Designing a nanobody against an Mth938-like domain-containing protein

The surface this nanobody covers on its target, an Mth938-like domain-containing protein from Burkholderiales, consists of a helical face, some neighboring strand residues and nearby loops. It mixes hydrophobic side chains with charges of both signs. All the complexes described here are computer models, so the structures and the binding outcomes drawn from them are predictions rather than measurements.

Target sequence: MDFQSDTAFQHRITAYGPGWIEVDGERQNSSLLLSSKTGILSWPYPRFDTLDEQAFSQLLQYRPQIIVFGSGSQLRFPRPTWIKALIQQQIGVETMDLYAACRTYNILASEGRNTIFAALIESPDTP

Starting nanobody: DVQLQASGGGSVQAGGSLRLSCVASQNISDFHASGWYRQVPGSQRERVALILPRSTVYAGSVEGRFTISRDNAKNSIYLQMNNLKPEDSAVYYCRAHDSSDYWGQGTQVTVSS

Backbone model:
Amino acid sequence: MDFQSDTAFQHRITAYGPGWIEVDGERQNSSLLLSSKTGILSWPYPRFDTLDEQAFSQLLQYRPQIIVFGSGSQLRFPRPTWIKALIQQQIGVETMDLYAACRTYNILASEGRNTIFAALIESPDTP
Amino acid sequence: DVQLQASGGGSVQAGGSLRLSCVASQNISDFHASGWYRQVPGSQRERVALILPRSTVYAGSVEGRFTISRDNAKNSIYLQMNNLKPEDSAVYYCRAHDSSDYWGQGTQVTVSS
């Protein structure tokens, strides 16, 4: 599916499909962080069950105004212990399935908010 | 297909208030994000307000004056606009999305000085 942005800007989602998202016209097949300020950052978590407290607490270093968590092919909420450090700093984590998260990230980023998109991209051949 | 029906626009003097409504053809709890946009002729649509599962976001020009809300029982998303200014005059559109993107038809707001 191609994605129509409200406003052209750098570091935006331009398409998505099973097991991939496209950032600025380039397909990405593995989980990533997408910063509205700097672009793609490493986030080496291949499945939901590999997430942990470190996966989320590391996001503090980017000083985000808002975090969008795309939980993969289905809506799955992070465990409270994973996001405790973010909540303590009053940084919101908006949880959605991956595709809805792509749209929400583009909206937030297009207005200049310091947004981190934590995109969980799971292999489509994994149970 | 999801349909969004926007209403509540009209003419009002500066300093006045209006409340816009957007009724969805399916449960609004199924949307991950909903919002209001506005457009003045010759310009791109501008995001006015966004409501997310845990938070709301406003354009700086309307913060403190406009409030977005939703009412799941009425399947509706609202924009309360207070202390209106002539520069708020525009066609206002509601938008909502899950994995797909949905737009309502516009409703005109005209603020006279």

Residues are numbered sequentially along each chain, with no antibody numbering scheme. In the starting model, the binder's CDR2 reaches target Glu94, Ile107, Leu108 and Arg113, while CDR3 lies against the target helix around Arg103 and Thr104. Binder His32 in CDR1 rests on target Met96 and Ala100, and framework Arg47 forms a salt bridge with target Glu111. Every mutation below is in the binder, and each design is compared with its parent, the best sequence up to that point.

1. Versus the parent, the L50A/L52S variant is probably a much weaker binder. In the parent's CDR2, Leu50 packs against target Ile107 and Leu108, and Leu52 against target Glu94 and Thr104. The variant has no reliable modeled pose. Shrinking both leucines presumably removes too much nonpolar surface, though their separate roles cannot be read from this pair.

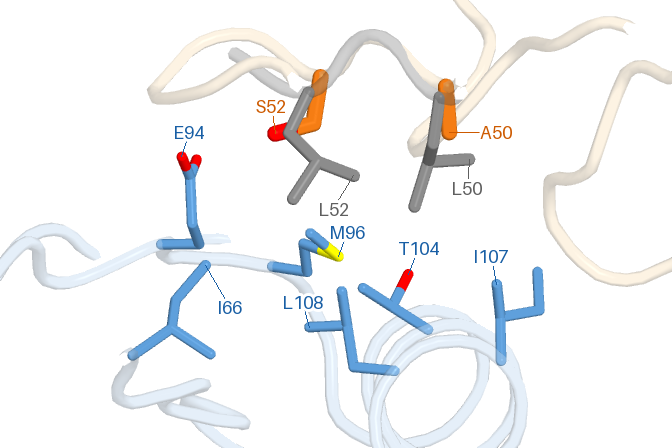
L50A/L52S laid onto the parent's pose near target Glu94, Thr104, Ile107 and Leu108, with old side chains in gray, new ones in orange and target residues in blue. Dashes in these pictures mark polar contacts in a single prediction; the description keeps to bonds found in a majority of the models.

2. After L50I, the binder is predicted to lose a great deal of affinity, and the model cannot place it with confidence. Isoleucine is as large and as hydrophobic as leucine, but branches closer to the backbone. That suggests shape matters here, either for fitting against target Ile107 and Leu108 or for supporting CDR2 itself.

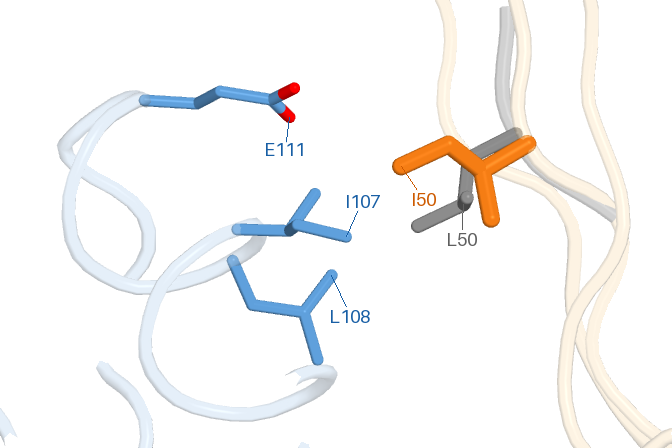
L50I beside target Ile107, Leu108 and Glu111.

3. With D98I/S100E, the binder's predicted hold on the target loosens sharply. Asp98 and Ser100 in CDR3 only graze target Arg103, with Asp98 also brushing target Ala100. The variant yields no dependable pose, and such light original contacts do not explain so large an effect. A change in loop conformation is one possibility.

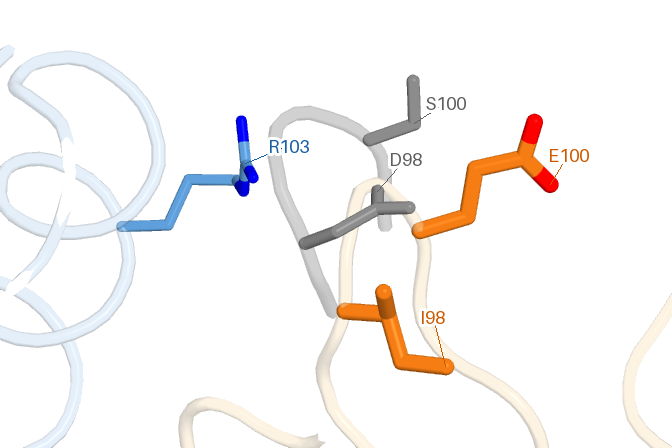
D98I/S100E near target Arg103.

4. The L52W/V57T variant probably binds far more weakly than the parent. Leu52 lies against target Glu94 and Thr104, and Val57 against target Leu108 and Arg113, but the mutated binder has no convincing placement. Tryptophan may be too bulky, or threonine's hydroxyl may suit a partly nonpolar contact poorly.

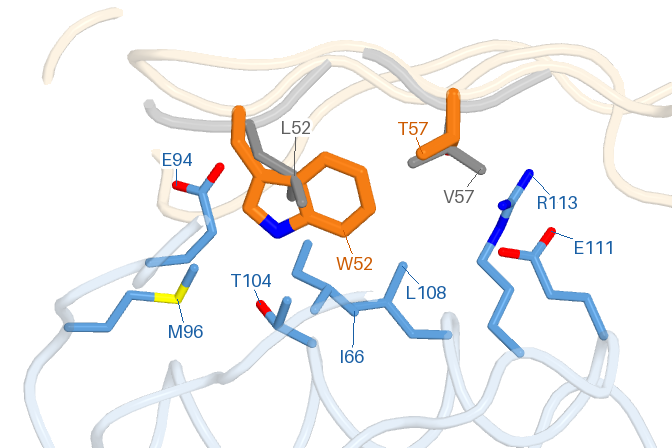
L52W/V57T laid onto the parent's pose, with target Glu94, Thr104, Leu108 and Arg113.

5. P53G/H97L brings a predicted loss in affinity, again without a trustworthy pose. Pro53 in CDR2 has little contact with the target, whereas His97 in CDR3 packs on target Arg103 and Thr104 and hydrogen bonds to the latter. Leucine cannot make that bond, and glycine makes a backbone more flexible than proline does. Either could contribute.

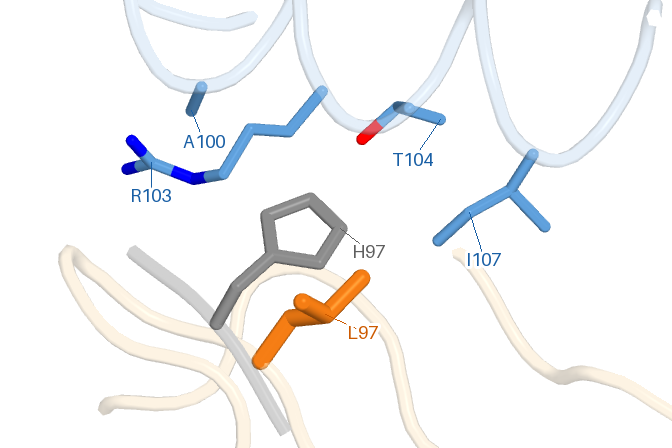
H97L among target Ala100, Arg103, Thr104 and Ile107.

6. With A33L, the modeled hold on the target tightens. Ala33 in CDR1 scarcely reaches target Thr104, while the longer leucine packs on target Ile107 and Leu108, plausibly covering hydrophobic surface that alanine cannot. The pose also shifts. Binder Ser55 gains packing on target Ile66, His97 gains it on target Ile107, and the Asp98 backbone hydrogen bonds to target Arg103. In exchange, binder His32 loses its hydrogen bond to target Asp97, and Leu52 and His97 give up their packing and hydrogen bond, respectively, with target Thr104. This design becomes the parent.

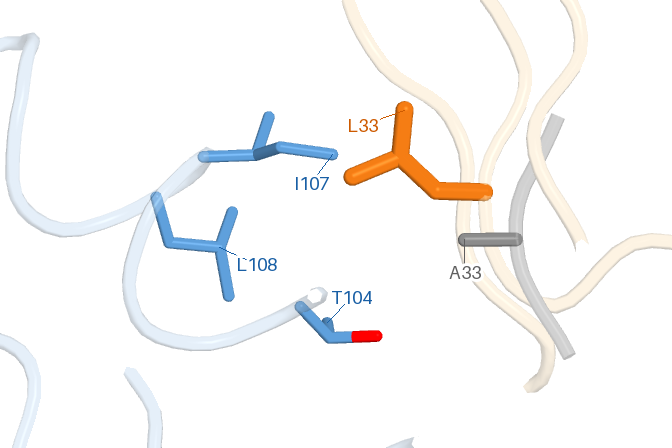
A33L beside target Thr104, Ile107 and Leu108.

7. Versus the new parent, P53R/V57L is probably the stronger binder. Where Pro53 only brushes target Glu94, Arg53 makes a backbone hydrogen bond to it and also bonds to the backbone of target Thr95. Unlike proline, arginine has hydrogen bond donors to offer this strand. Leu57 packs on target Arg113, as valine does. Elsewhere, framework Tyr37 gains a hydrogen bond to target Glu111, while binder Leu52 comes off target Leu108 and Ser55 off target Ile66. The new bonds are a reasonable explanation, but neither mutation is tested alone. Both join A33L in the parent.

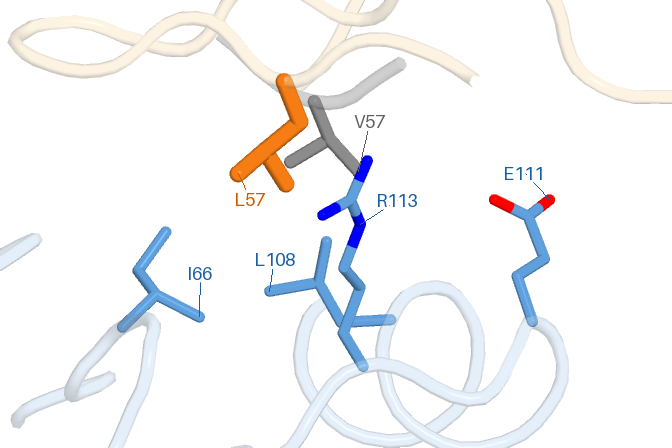
V57L with target Ile66, Leu108, Glu111 and Arg113.

8. After H97E/S99E, the binder is expected to have lower affinity than the parent. Glu97 keeps histidine's packing on target Arg103 and Ile107 and adds a salt bridge to the arginine. Glu99 packs on that same arginine, which Ser99 hardly touches. The contacts alone therefore do not explain the loss. Perhaps removing water from the carboxylates, or crowding them around binder Asp98, costs more than the salt bridge returns.

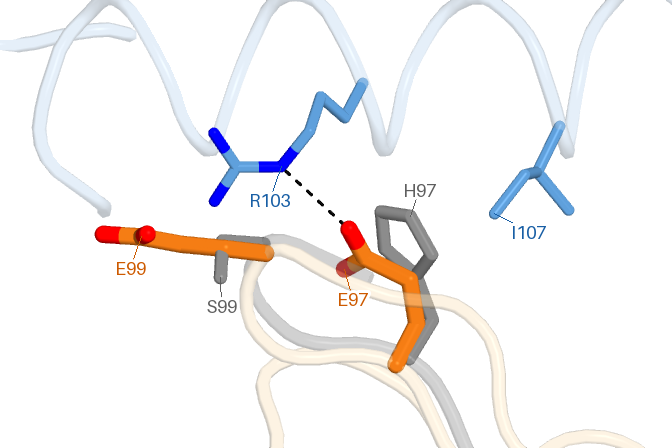
H97E/S99E near target Arg103 and Ile107.

9. With L57D/H97E, the predicted hold loosens greatly. Both acids keep the old packing and form salt bridges, Asp57 with target Arg113 and Glu97 with target Arg103. However, the backbone of binder Tyr58 loses its hydrogen bond to target Arg113, so the new pairing may come at the expense of an existing one. H97E is shared with design 8, but its different partner in each prevents assigning the loss to one position.

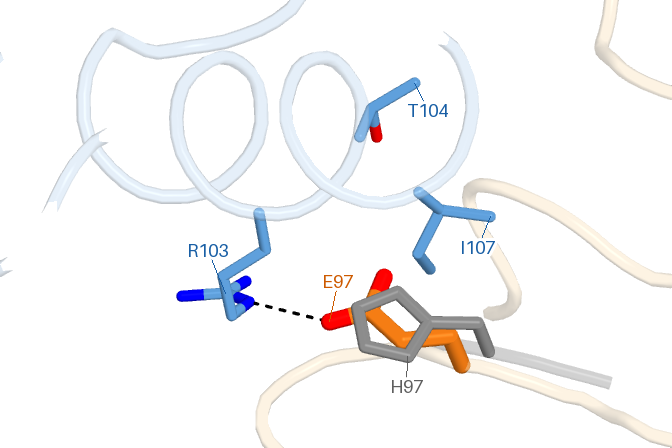
H97E beside target Arg103, Thr104 and Ile107.

10. Versus the parent, the L33A variant is probably much the weaker binder. Going back to alanine removes the packing on target Ile107 and leaves only a faint contact with target Thr104. Binder His97 also stops packing on target Arg103, although the Ser99 backbone gains a hydrogen bond there. This single reversal supports the reading of design 6: leucine's reach seems to matter even with Arg53 and Leu57 present.

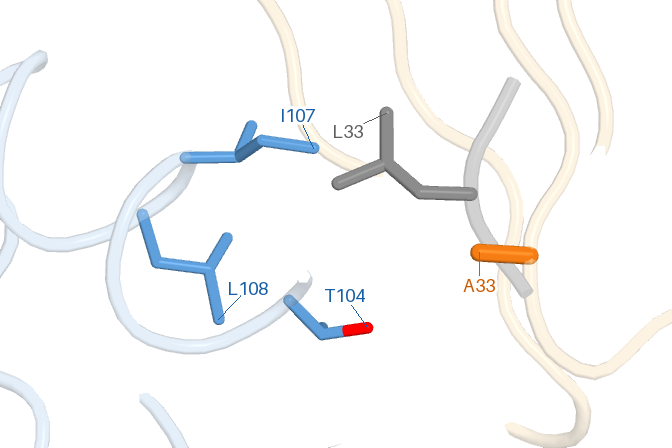
L33A with target Thr104, Ile107 and Leu108.

11. L52A/Y58Q leads to a large predicted drop in affinity. Leu52 spans target Ile66 and Glu94, but alanine reaches only Glu94. Gln58 barely meets target Arg113 and lacks the backbone hydrogen bond that Tyr58 makes, a reminder that side-chain changes can disturb main-chain contacts. Binder Asp98 also loses its backbone bond to target Arg103. Ser55 and Leu57 pick up packing on target Ile66, apparently without making up the difference.

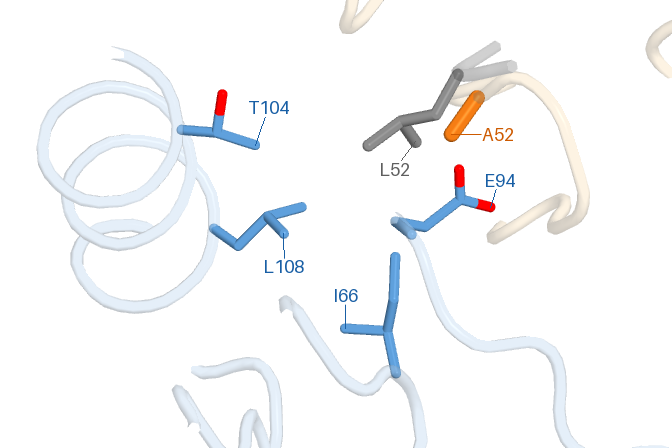
L52A near target Ile66, Glu94, Thr104 and Leu108.

12. With R95M, the computed hold on the target loosens markedly. Arg95 in CDR3 packs on target Ile107, whereas methionine makes no consistent contact with the target. A more hydrophobic residue is not automatically a better partner for isoleucine. Arginine's length, or polar interactions that position it, may be what keeps it against the helix.

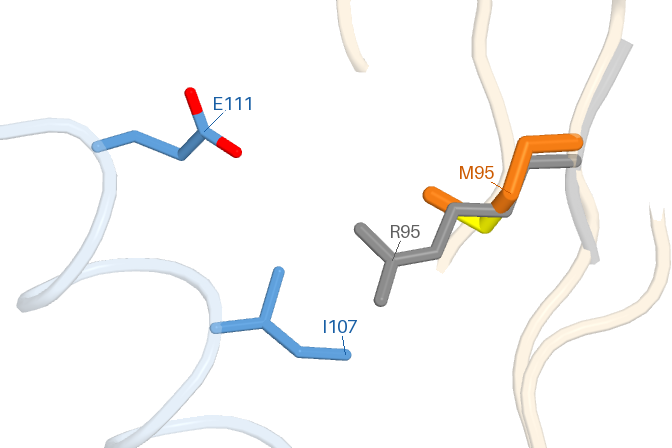
R95M with target Ile107 and Glu111.

13. The S55E/S99D variant is probably a far weaker binder than the parent. Ser55 engages target Glu94 through packing and through both backbone and side-chain hydrogen bonds. Glu55 keeps the backbone bond and extends its packing to target Ile66 and Gly92, but loses the side-chain bond and puts a negative charge close to Glu94. Asp99 gains a salt bridge with target Arg103. Repulsion at position 55 is a plausible cause, though Asp99 may contribute too.

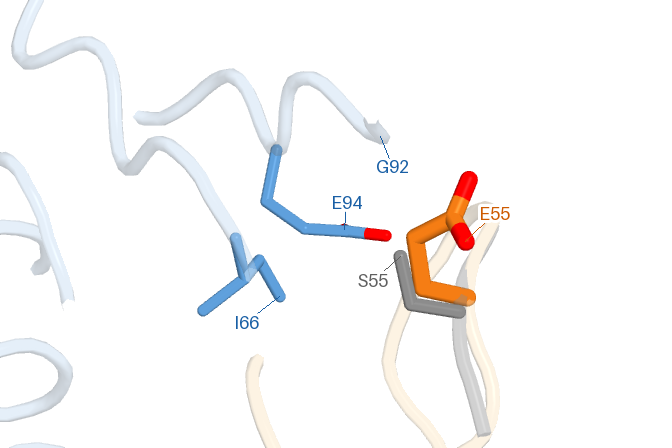
S55E beside target Ile66, Gly92 and Glu94.

14. After R53L/L57Q, the binder shows a predicted loss in affinity. Leu53 preserves the backbone hydrogen bond to target Glu94 but has no polar side chain to bond with target Thr95. Gln57 still packs on target Arg113 and adds a hydrogen bond to it. Meanwhile, binder Leu52 regains target Leu108, and Tyr37 loses its bond to target Glu111. The bonds to Thr95 and Glu111 both appeared in design 7, and they may be worth more than what replaces them.

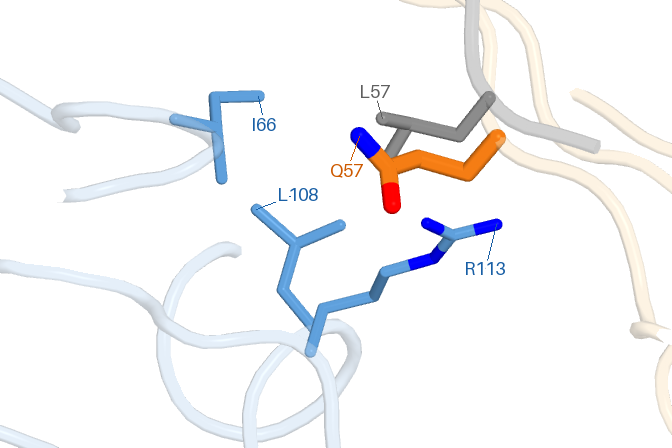
L57Q with target Ile66, Leu108 and Arg113.

15. With S99G, the modeled hold loosens. Ser99 has only marginal contact with target Arg103, and glycine actually makes a backbone hydrogen bond to it, but the corresponding bond from binder Asp98 disappears. That exchange does not clearly account for the result. Glycine's flexibility may leave CDR3 less well organized for binding.

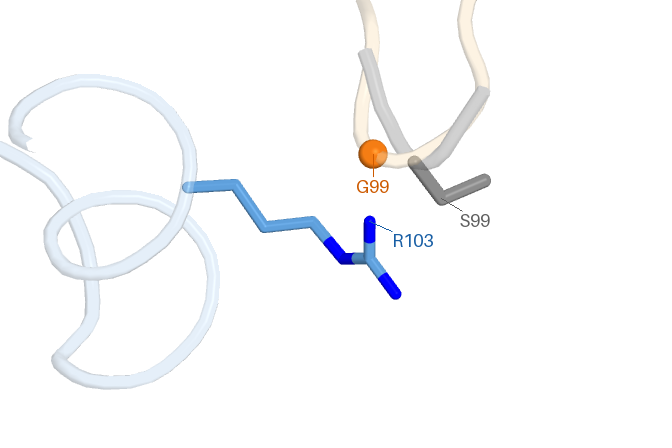
S99G near target Arg103.

16. Versus the parent, L50S/L52K probably binds much more weakly, and no reliable pose emerges. In this parent, Leu50 only skims target Leu108 and Glu111, while Leu52 packs on target Ile66 and Glu94. Lysine might seem a natural partner for Glu94, but it would also bring a charge next to Ile66. Serine, for its part, removes nonpolar bulk that may support the loop.

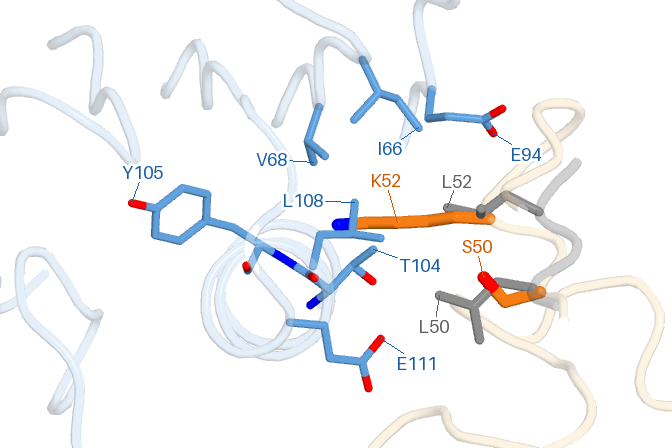
L50S/L52K laid onto the parent's pose, with target Ile66, Glu94, Leu108 and Glu111.

17. After L52I, the binder is expected to lose affinity. Isoleucine keeps the packing on target Glu94 but exchanges target Ile66 for Leu108. Since size and hydrophobicity are essentially unchanged, side-chain shape is the likely issue, with leucine's branching apparently fitting this site better.

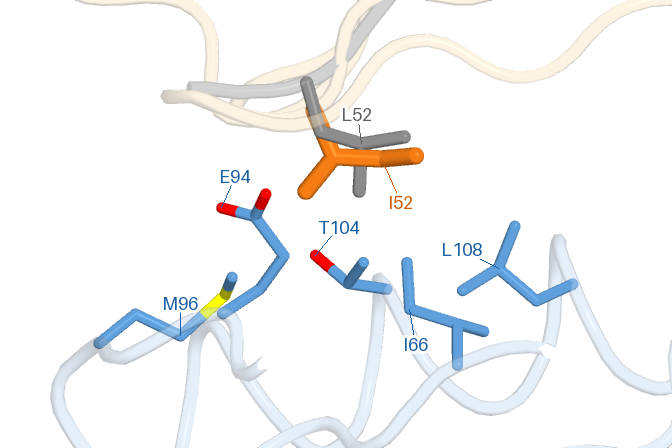
L52I among target Ile66, Glu94, Thr104 and Leu108.

18. With L50R/L52K, the predicted hold loosens drastically, and the binder cannot be placed with any confidence. Positive charges replace Leu50, near target Leu108 and Glu111, and Leu52, against target Ile66 and Glu94. The nearby glutamates do not appear to compensate for putting charge into such hydrophobic surroundings. As in design 16, the effect of Lys52 cannot be separated from the change at position 50.

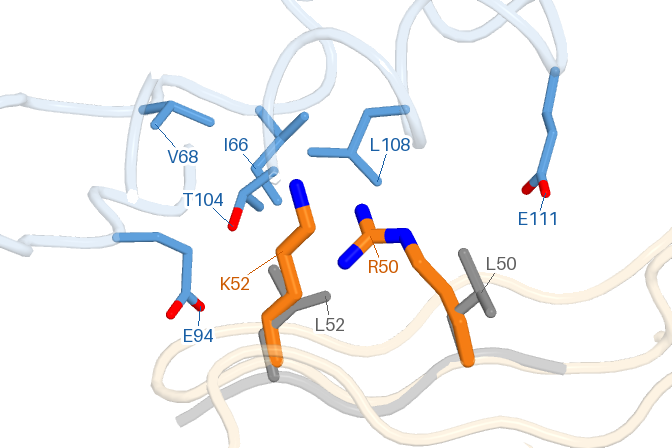
L50R/L52K laid onto the parent's pose near target Ile66, Glu94, Leu108 and Glu111.

The best design overall is design 7, which carries A33L/P53R/V57L. It is predicted to bind far better than the starting nanobody, although confidence in its modeled interface is only moderate.

Final nanobody: DVQLQASGGGSVQAGGSLRLSCVASQNISDFHLSGWYRQVPGSQRERVALILRRSTLYAGSVEGRFTISRDNAKNSIYLQMNNLKPEDSAVYYCRAHDSSDYWGQGTQVTVSS

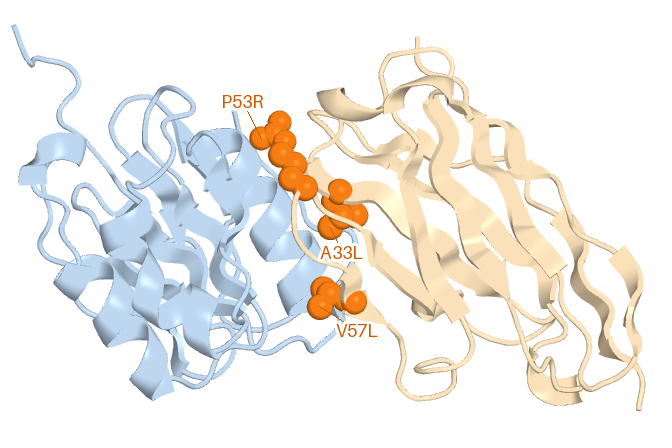
The whole final complex, with the target in pale blue, the binder in pale orange and the side chains that differ from the start as orange spheres.

On the target helix, the predictions favor close packing around Ile107, supplied by binder Leu33, Arg95 and His97. The clearest evidence is for leucine over alanine at position 33, tested in both directions, and for arginine over methionine at 95. Binder His32 covers target Met96 and Ala100, and the Asp98 backbone bonds to target Arg103.

Along the target strand at Glu94 and Thr95, the models favor hydrogen bonding from binder Arg53, Arg54 and Ser55, much of it through the backbone, with a small uncharged donor at 55. Beside these, Leu52 packs on target Ile66 and Glu94. Leucine is preferred even to isoleucine at both 50 and 52, although Leu50 makes little direct contact in the final model. At the other side of the site, framework Tyr37 and Arg47 engage target Glu111, while Leu57 and the Tyr58 backbone hold target Arg113. Support for Arg53 and Leu57 comes only from changing them together.

The predictions argue against shrinking or charging the leucine pair at 50 and 52, placing an acid next to target Glu94, or putting glycine at 99. They also give no encouragement to adding acids opposite target Arg103 and Arg113: every such design is predicted to bind more weakly, even when a salt bridge forms, though each carries more than one mutation. What they favor is well-fitted hydrophobic packing that preserves the surrounding hydrogen bonds to the target strand and arginines.